# Fitting a minibinder to the helices of prefoldin subunit 6

How does a small protein grip a helical surface where methionines, valines and alanines lie among charged and amide side chains? It has to cover the greasy groups without leaving the polar ones cut off from both water and a partner. The target here is prefoldin subunit 6 from Oomycota, and the binder has 63 residues and two helices.

Target sequence: MAELKDQVEAEMTRYRALQDEVQVLASQRQTYAQQANENGMVKTELELLDDEARVYKLVGPVLLKQDADEAKTNVNKRLEFINNELSKVNTKIENKEKEAIGIRSNISSMQMDMQKRAAEAAKSAVAAQ

Starting binder: MSKETLTKAFLQAVAEIQKFLQEEFKEESKDMDDEEKEMLQLQLQFQFFSMVVELAEIFKEAS

In silico complex, binder last:
């Protein structure tokens, strides 16, 4: 009786902790998604400037082209990093949600077992009168 | 005390437990979404059945 109550409370506590962890991960995911959007806009602007600079670079020094190419490479590396981090966060969320489903199933099973015990106990108490 | 009187007392006690837990659900669920309400309902259902088992044991010992 007390042990089963403690067991259910432990499962409930873990379930709540998982939901909190998912909330933190979802916030991190939102931050990475915003960074990806911002770097994507920078990438687009760099591509537009490169097209415009083709006319002016025929007159200017080679060093300006190297700086623009380096900026594109850096933005692409950042996007690759951000997308990898998004993939990792999504996997963590999926795994924690799977664990939460299992805990919910455990709690439902324990409730059904206790319902059966309560019905049998009530029958026995009435019959024993 | 007759068997009918003890049985009535037991069933009345079960009904009072149920009423108490329904009032707890009403108070605690006011600001909850549907998933939170469902989880609270499972918790309180378990508590209800646990209390009924304990009550039944008390009535068996008193008889």
């Amino acid at each position: 009786m007390a042990e089963l109550k403690d067991q259910v409370e432990a499962e409930m506590t873990r379930y709540r902790a998982l939901q909190d962890e998912v909330q933190v991960l979802a916030s991190q995911r939102q931050t990475y998604a915003q960074q990806a959007n911002e770097n994507g806009m920078v990438k687009t602007e760099l591509e537009l400037l490169d097209d415009e600079a083709r006319v002016y670079k025929l007159v200017g020094p080679v060093l300006l082209k190297q700086d623009a190419d380096e900026a594109k490479t850096n933005v692409n590396k950042r996007l690759e990093f951000i997308n990898n981090e998004l993939s990792k966060v999504n996997t963590k969320i999926e795994n924690k949600e799977k664990e939460a489903i299992g805990i919910r199933s455990n709690i439902s099973s324990m409730q059904m077992d206790m319902q059966k015990r309560a019905a049998e106990a009530a029958k026995s108490a009435v019959a024993a009168q | 005390m007759s068997k009918e009187t003890l049985t009535k007392a037991f069933l009345q006690a079960v009904a009072e437990i149920q009423k108490f837990l329904q009032e707890e659900f009403k108070e605690e669920s006011k600001d909850m979404d549907d998933e939170e309400k469902e989880m609270l309902q499972l918790q309180l259902q378990f508590q209800f059945f646990s209390m009924v088992v304990e009550l039944a044991e008390i009535f068996k010992e008193a008889s």

Every structure and every shift in binding below is computed, not measured. Each step makes several changes to the parent, the best design so far, and changes always refer to the binder.

## The two ends of the site

How does the M39V and E54W variant stack up against the parent? It is predicted to fall behind, so the starting design stays. Binder Met39 rests against target Met12 and Tyr15, while binder Glu54 only grazes target Met1. A shorter valine may not reach as far as methionine, but the variant cannot be placed reliably, leaving the cause open.

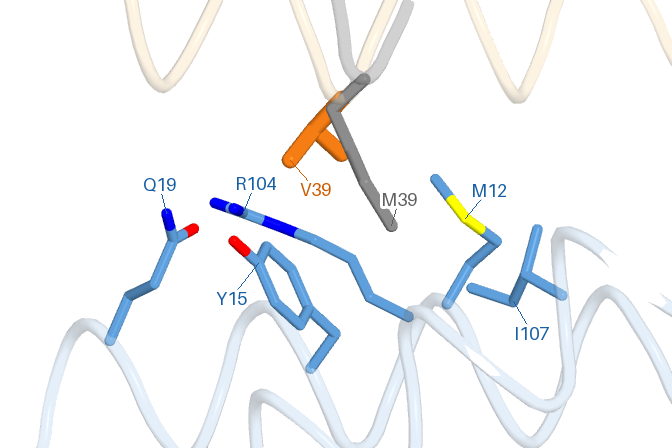
M39V near target Met12 and Tyr15, with the old side chain gray, the new one orange and target residues blue. In every panel, a dashed line is a polar contact in that particular model; the discussion ignores those that don't recur across predictions.

Is the T7I and E38F variant worth pursuing? Yes, it is predicted to bind better, and it becomes the parent. Binder Ile7 settles against target Val126, which threonine hardly reaches. Binder Phe38 trades a salt bridge with target Arg104 for packing against that same residue. Both changes plausibly bury more nonpolar surface, though their shares cannot be separated.

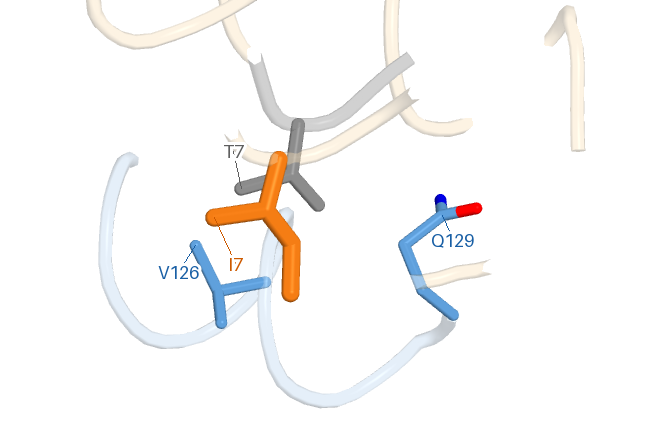
T7I beside target Val126 and Gln129.

Is it correct that K3F with V52N outperforms the parent? No, its predicted binding is far worse. In the parent, Lys3 hydrogen-bonds to the backbone of target Gln129, and Val52 covers target Ala118. The variant has no dependable bound arrangement, so the cost of putting an amide against that alanine is only a possible explanation.

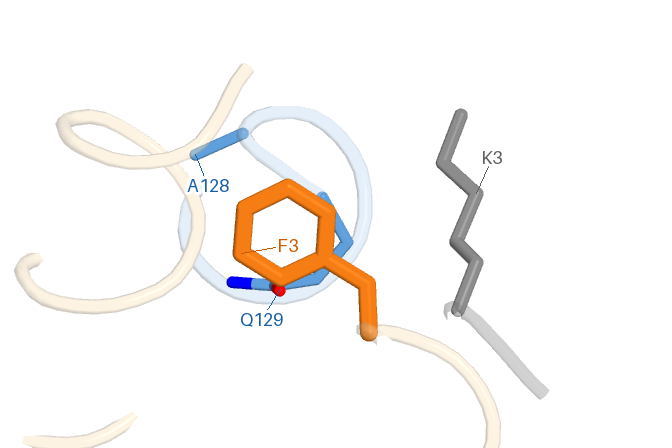
K3F near target Ala128 and Gln129, with the variant laid onto the parent's pose.

Consider L6N, E36D and F59L. Do they raise, lower or preserve binding? They are predicted to raise it, and all are kept. Binder Asn6 replaces packing with a hydrogen bond to target Gln129. Binder Asp36 forms a salt bridge with target Arg16, where glutamate has no lasting contact. Binder Leu59 still meets target Ala125 and Gln129, adding Val126 and a backbone hydrogen bond to Gln129. Better-matched polar partners may contribute at both ends.

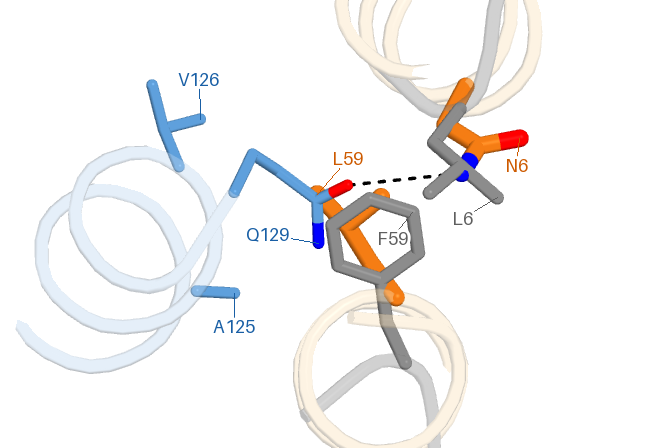
F59L and L6N beside target Ala125, Val126 and Gln129.

## The binder's second helix and the target's tail

Do Q45N and F46M bring a gain in affinity? Yes, predicted affinity improves, and both pass into the parent. Binder Asn45 retains the hydrogen bond to target Gln111. Binder Met46 keeps phenylalanine's partners, target Val8 and Met114, and adds Lys5, Glu9 and Met12, perhaps because a flexible chain fits better between the target's helices. Binder Met39 also reaches target Arg16, and binder Leu42 gains a backbone hydrogen bond to target Gln111.

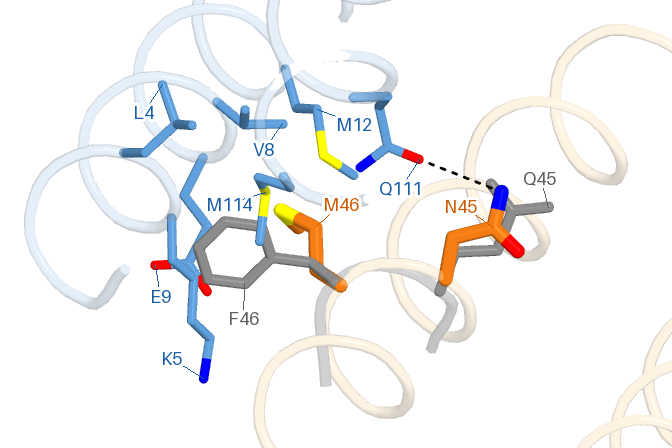
F46M and Q45N among target Lys5, Val8, Glu9, Met12, Gln111 and Met114.

How does Q43E with A56G compare with the parent? The prediction is roughly level, and neither is kept. Binder position 43 skims target Met12 as either amide or acid. Binder Gly56 gives up alanine's contact with target Ala121 and just brushes Ala125, while binder Lys3 regains its hydrogen bond to the target's tail. Losing that methyl group seems tolerable.

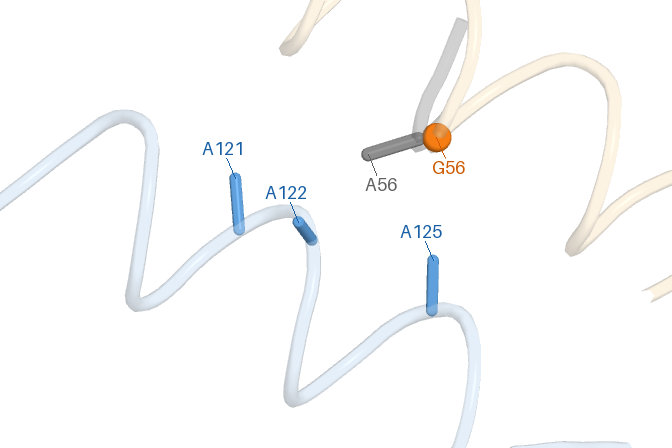
A56G opposite target Ala121, Ala122 and Ala125.

Are K3T and S63N worth pursuing? Not for binding, which is predicted to stay about the same, so the parent stands. Binder Thr3 lies against target Gln129 as lysine does. Binder Asn63 exchanges packing on that glutamine for a hydrogen bond to the backbone of target Ala128, possibly an even trade at an edge where water competes.

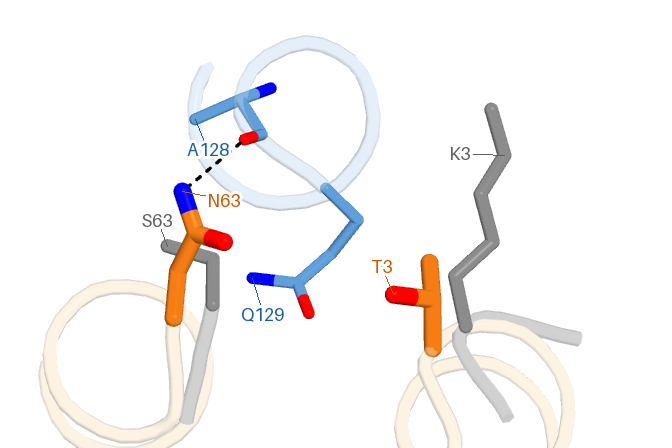
S63N and K3T near target Ala128 and Gln129.

## Around target Met114 and the neighboring alanines

Is it fair to say that I7S with F49Y beats the parent? No, their computed binding is on par, and the parent stays. Binder Ser7 retains only a light touch on target Val126 and Gln129. Binder Tyr49 covers target Met114, Gln115 and Ala118 just as phenylalanine does, suggesting that the shared ring matters more than the hydroxyl.

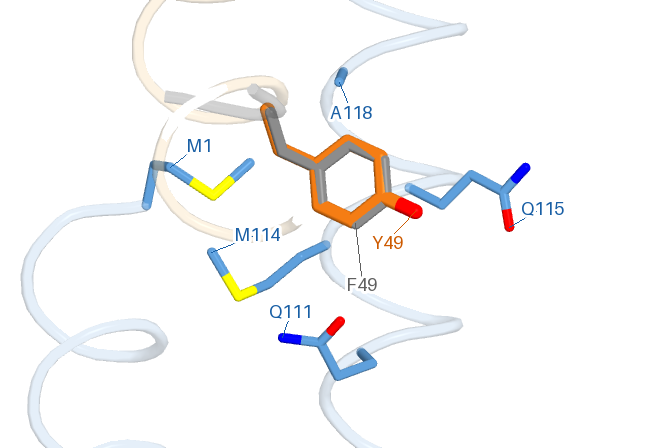
F49Y against target Met114, Gln115 and Ala118.

Consider F49Y with S50E. Does binding rise, fall or hold? It is predicted to hold, and neither is adopted. The tyrosine again keeps the ring's contacts. Binder Glu50 turns serine's glancing contact with target Lys5 into packing and a salt bridge, but binder Met46 loses target Glu9 and Met12. These effects may cancel, or the ion pair may be worth little.

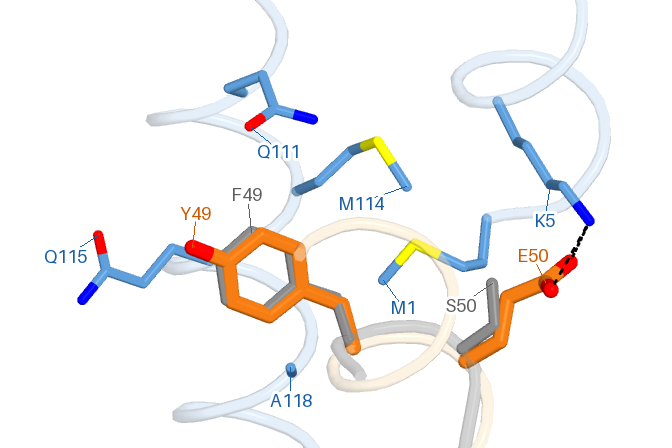
F49Y and S50E with target Lys5, Met114, Gln115 and Ala118.

Do I7Q, F49W and L59N improve affinity? No, they reduce predicted affinity. Binder Trp49 adds target Gln111 to the ring's contacts, while binder Asn45 loses its hydrogen bond there, perhaps through crowding. Binder Gln7 and Asn59 hydrogen-bond to the target backbone at Val126 and Ala125, respectively, but leucine's packing along the tail disappears. The new polar bonds apparently do not cover the losses.

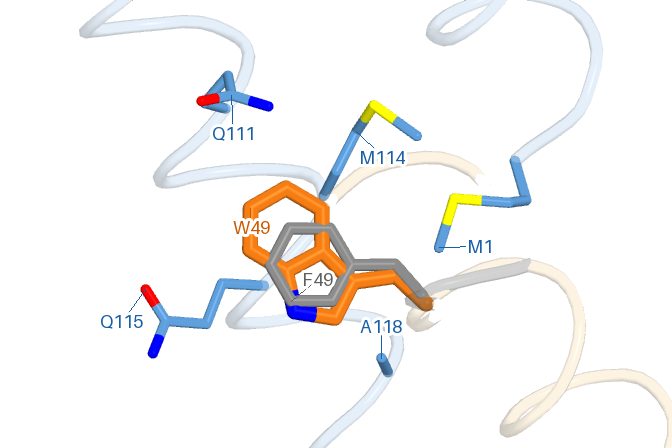
F49W beside target Gln111, Met114, Gln115 and Ala118.

Where do K3P, F10L and A56W leave the design relative to the parent? Far behind in predicted binding. The binder shifts: its Trp56 meets target Val8, Glu9 and Met12 instead of Ala121, and its Pro3 meets target Lys5 instead of Gln129. Binder Leu10 loses phenylalanine's hold on target Ala122 and Val126, and the hydrogen bonds to target Gln111 vanish. Tryptophan may be too large for alanine's place.

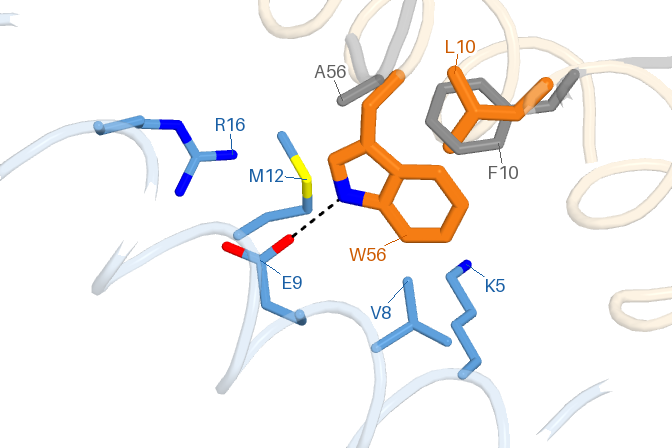
A56W and F10L with target Val8, Glu9 and Met12, the old binder laid onto the new pose.

Is a variant with I7T, N45L and S63V worth taking further? No, it is expected to bind worse. Binder Thr7 keeps target Val126 but not Gln129, and binder Val63 also lets go of the tail. Binder Leu45 touches target Gln111, but its side chain cannot hydrogen-bond, and the backbone bond from binder Leu42 goes too. Leaving that glutamine without polar partners may be costly.

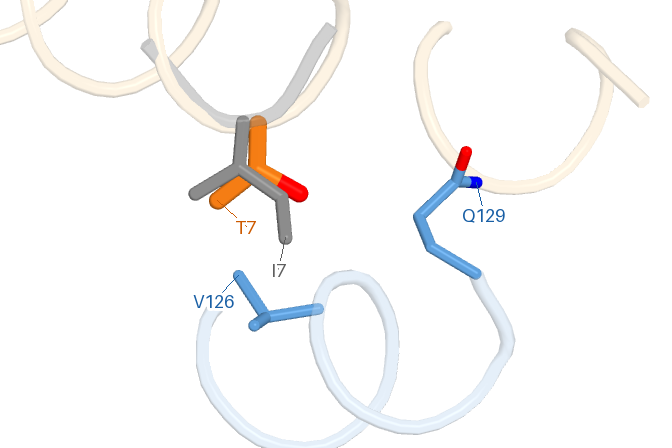
I7T next to target Val126 and Gln129.

Is it true that Q43I, F49S and V52S outperform the parent? No, they underperform by a wide predicted margin. Binder Ser49 keeps only target Met114, binder Ser52 scarcely reaches target Ala118, and the hydrogen bonds to target Gln111 are lost. Binder Ile43 does sit closer against target Met12, but this probably cannot offset stripping nonpolar bulk from the center.

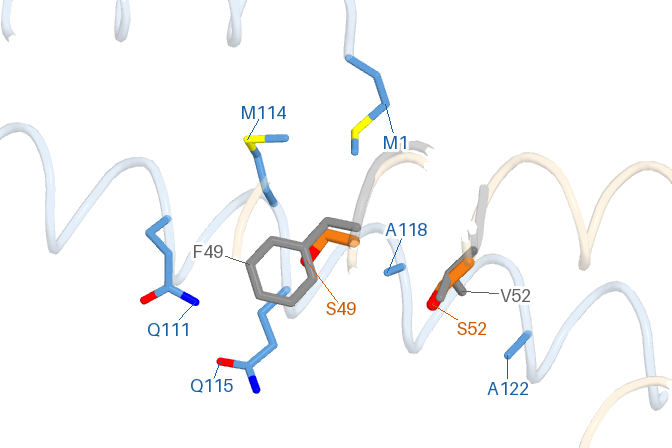
F49S and V52S facing target Met114, Gln115 and Ala118.

## Along the site from target Tyr15 to Val126

Consider M39W and A56V. What do they do to binding? They lower it sharply in the prediction. Binder Trp39 keeps target Met12 and Tyr15 and swaps Arg16 for Ile107, while binder Val56 adds target Ala122 to Ala121. Binder Glu35 loses its packing on target Tyr15 and its salt bridge to Arg104, and the backbone bond to target Gln111 breaks. Extra bulk may push neighbors out of position.

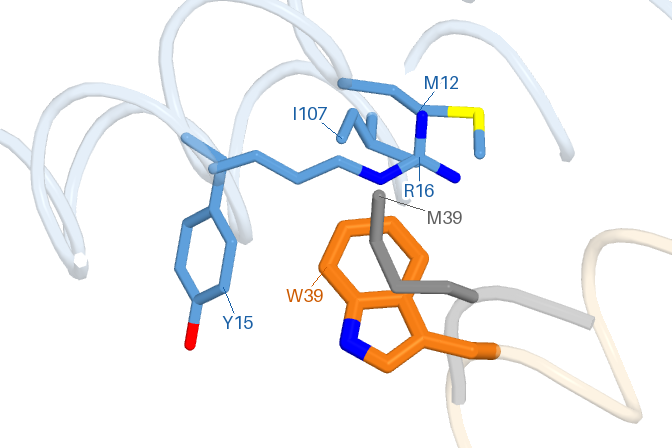
M39W among target Met12, Tyr15, Arg16 and Ile107.

Is M46F with F49A a gain in affinity? No, modelled affinity drops. Binder Phe46 keeps target Val8 and Met114 but exchanges Lys5, Glu9 and Met12 for Met110 and Gln111. Binder Ala49 reaches only target Met114, and the hydrogen bonds to target Gln111 disappear. A ring at binder position 46 seems unable to stand in for one at 49.

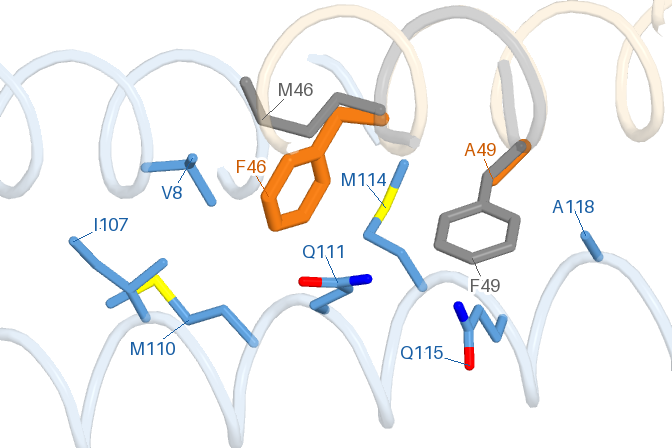
M46F and F49A with target Val8, Met110, Gln111, Met114 and Ala118.

How do E35Y, M39W and M46W stack up against the parent? They come out behind in predicted binding. Binder Tyr35 lies along target Tyr15, Arg16 and Gln19 but lacks the charge to pair with Arg104. Binder Trp39 retains only target Met12, and binder Trp46 gains target Leu4 while leaving Val8, Glu9 and Met12. Rigid rings may follow this surface less well than methionines.

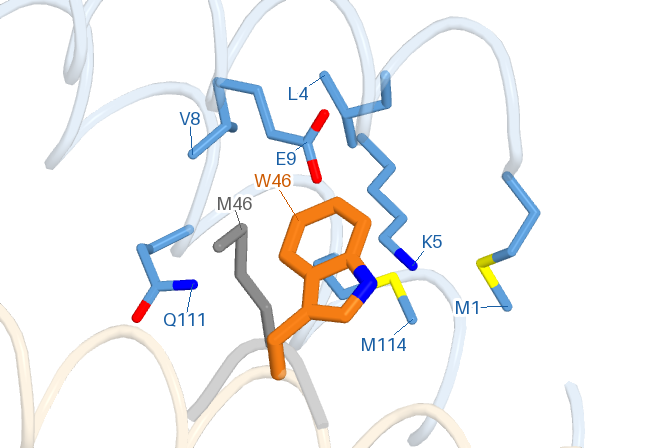
M46W near target Leu4, Lys5, Val8 and Met114.

Are I7Y and V52M worth following up? No, the variant is predicted to bind worse. Binder Tyr7 holds target Val126 but loses isoleucine's contact with Gln129, and binder Met52 sits on target Ala118 as valine does. These small differences do not clearly explain the result.

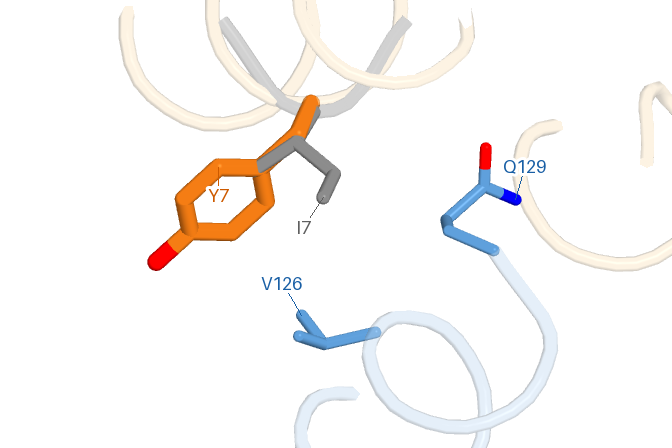
I7Y alongside target Val126 and Gln129.

Would it be correct to rank Q43I with A56Y above the parent? No, its computed binding is far poorer. In the parent, Gln43 grazes target Met12 and Ala56 nestles against target Ala121. No trustworthy complex emerges for the variant, though crowding by tyrosine would fit the other steps that enlarge binder position 56.

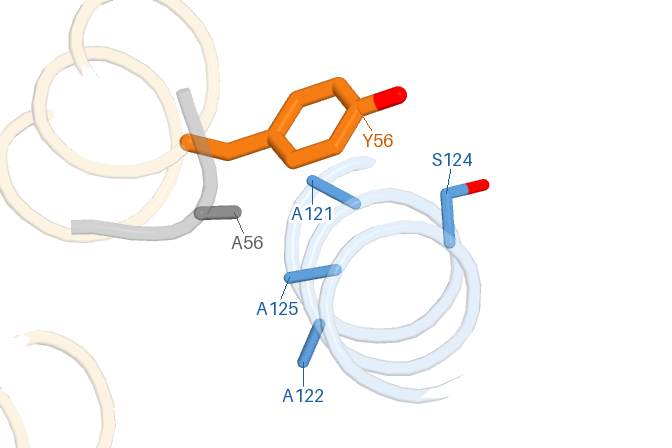
A56Y with target Ala121, Ala122, Ser124 and Ala125.

Consider E35D and L42V. Do they raise, lower or preserve binding? They are predicted to raise it, and both are kept. Binder Asp35 preserves glutamate's links to target Tyr15 and Arg104. Binder Val42 keeps target Met12, Ile107 and Gln111, including the backbone hydrogen bond. Binder Phe38 gains target Ile107, while binder Met46 loses target Met12. Shorter side chains may allow a snugger fit, but the contacts do not settle this.

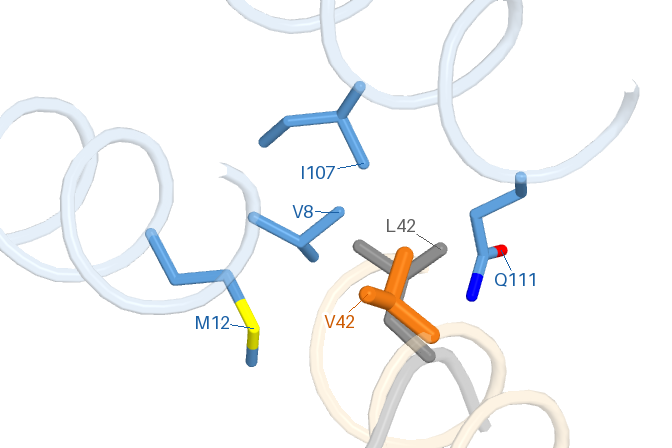
L42V among target Val8, Met12, Ile107 and Gln111.

## The whole interface

That variant is the best overall, with a confidently modelled interface and far better predicted binding than the start. It carries L6N, T7I, E35D, E36D, E38F, L42V, Q45N, F46M and F59L.

Final binder: MSKETNIKAFLQAVAEIQKFLQEEFKEESKDMDDDDKFMLQVQLNMQFFSMVVELAEILKEAS

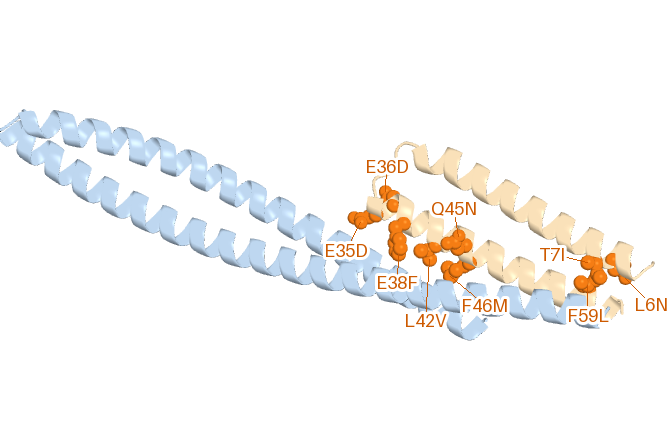
The final complex, with the target pale blue, the binder pale orange and side chains that differ from the start as orange spheres.

What does this target want from a binder? Because changes come in groups, preferences at single positions are inferences. At the center, the predictions favor flexible methionine at binder position 46, phenylalanine or tyrosine at 49 over target Met114, Gln115 and Ala118, and valine at 52. They also favor hydrogen bonds to target Gln111 from an amide at binder position 45 and the backbone at 42, bonds that weaker variants often lose.

Near target Met12, Tyr15 and Arg104, the favored binder has short acids at 35 and 36, phenylalanine at 38, methionine at 39 and valine at 42. Along the target's tail, it offers nonpolar Ile7, Phe10 and Leu59, with Asn6 as a polar partner. Binder positions 3, 7, 43, 50 and 63 tolerate some polar replacements without a predicted gain.

Above all, the predictions favor keeping binder position 56, opposite target Ala121, as small as alanine or glycine, since every variant with something larger there fares far worse. They also argue against tryptophan at 39, 46 or 49, against removing the ring at 49, and against polar side chains at 52.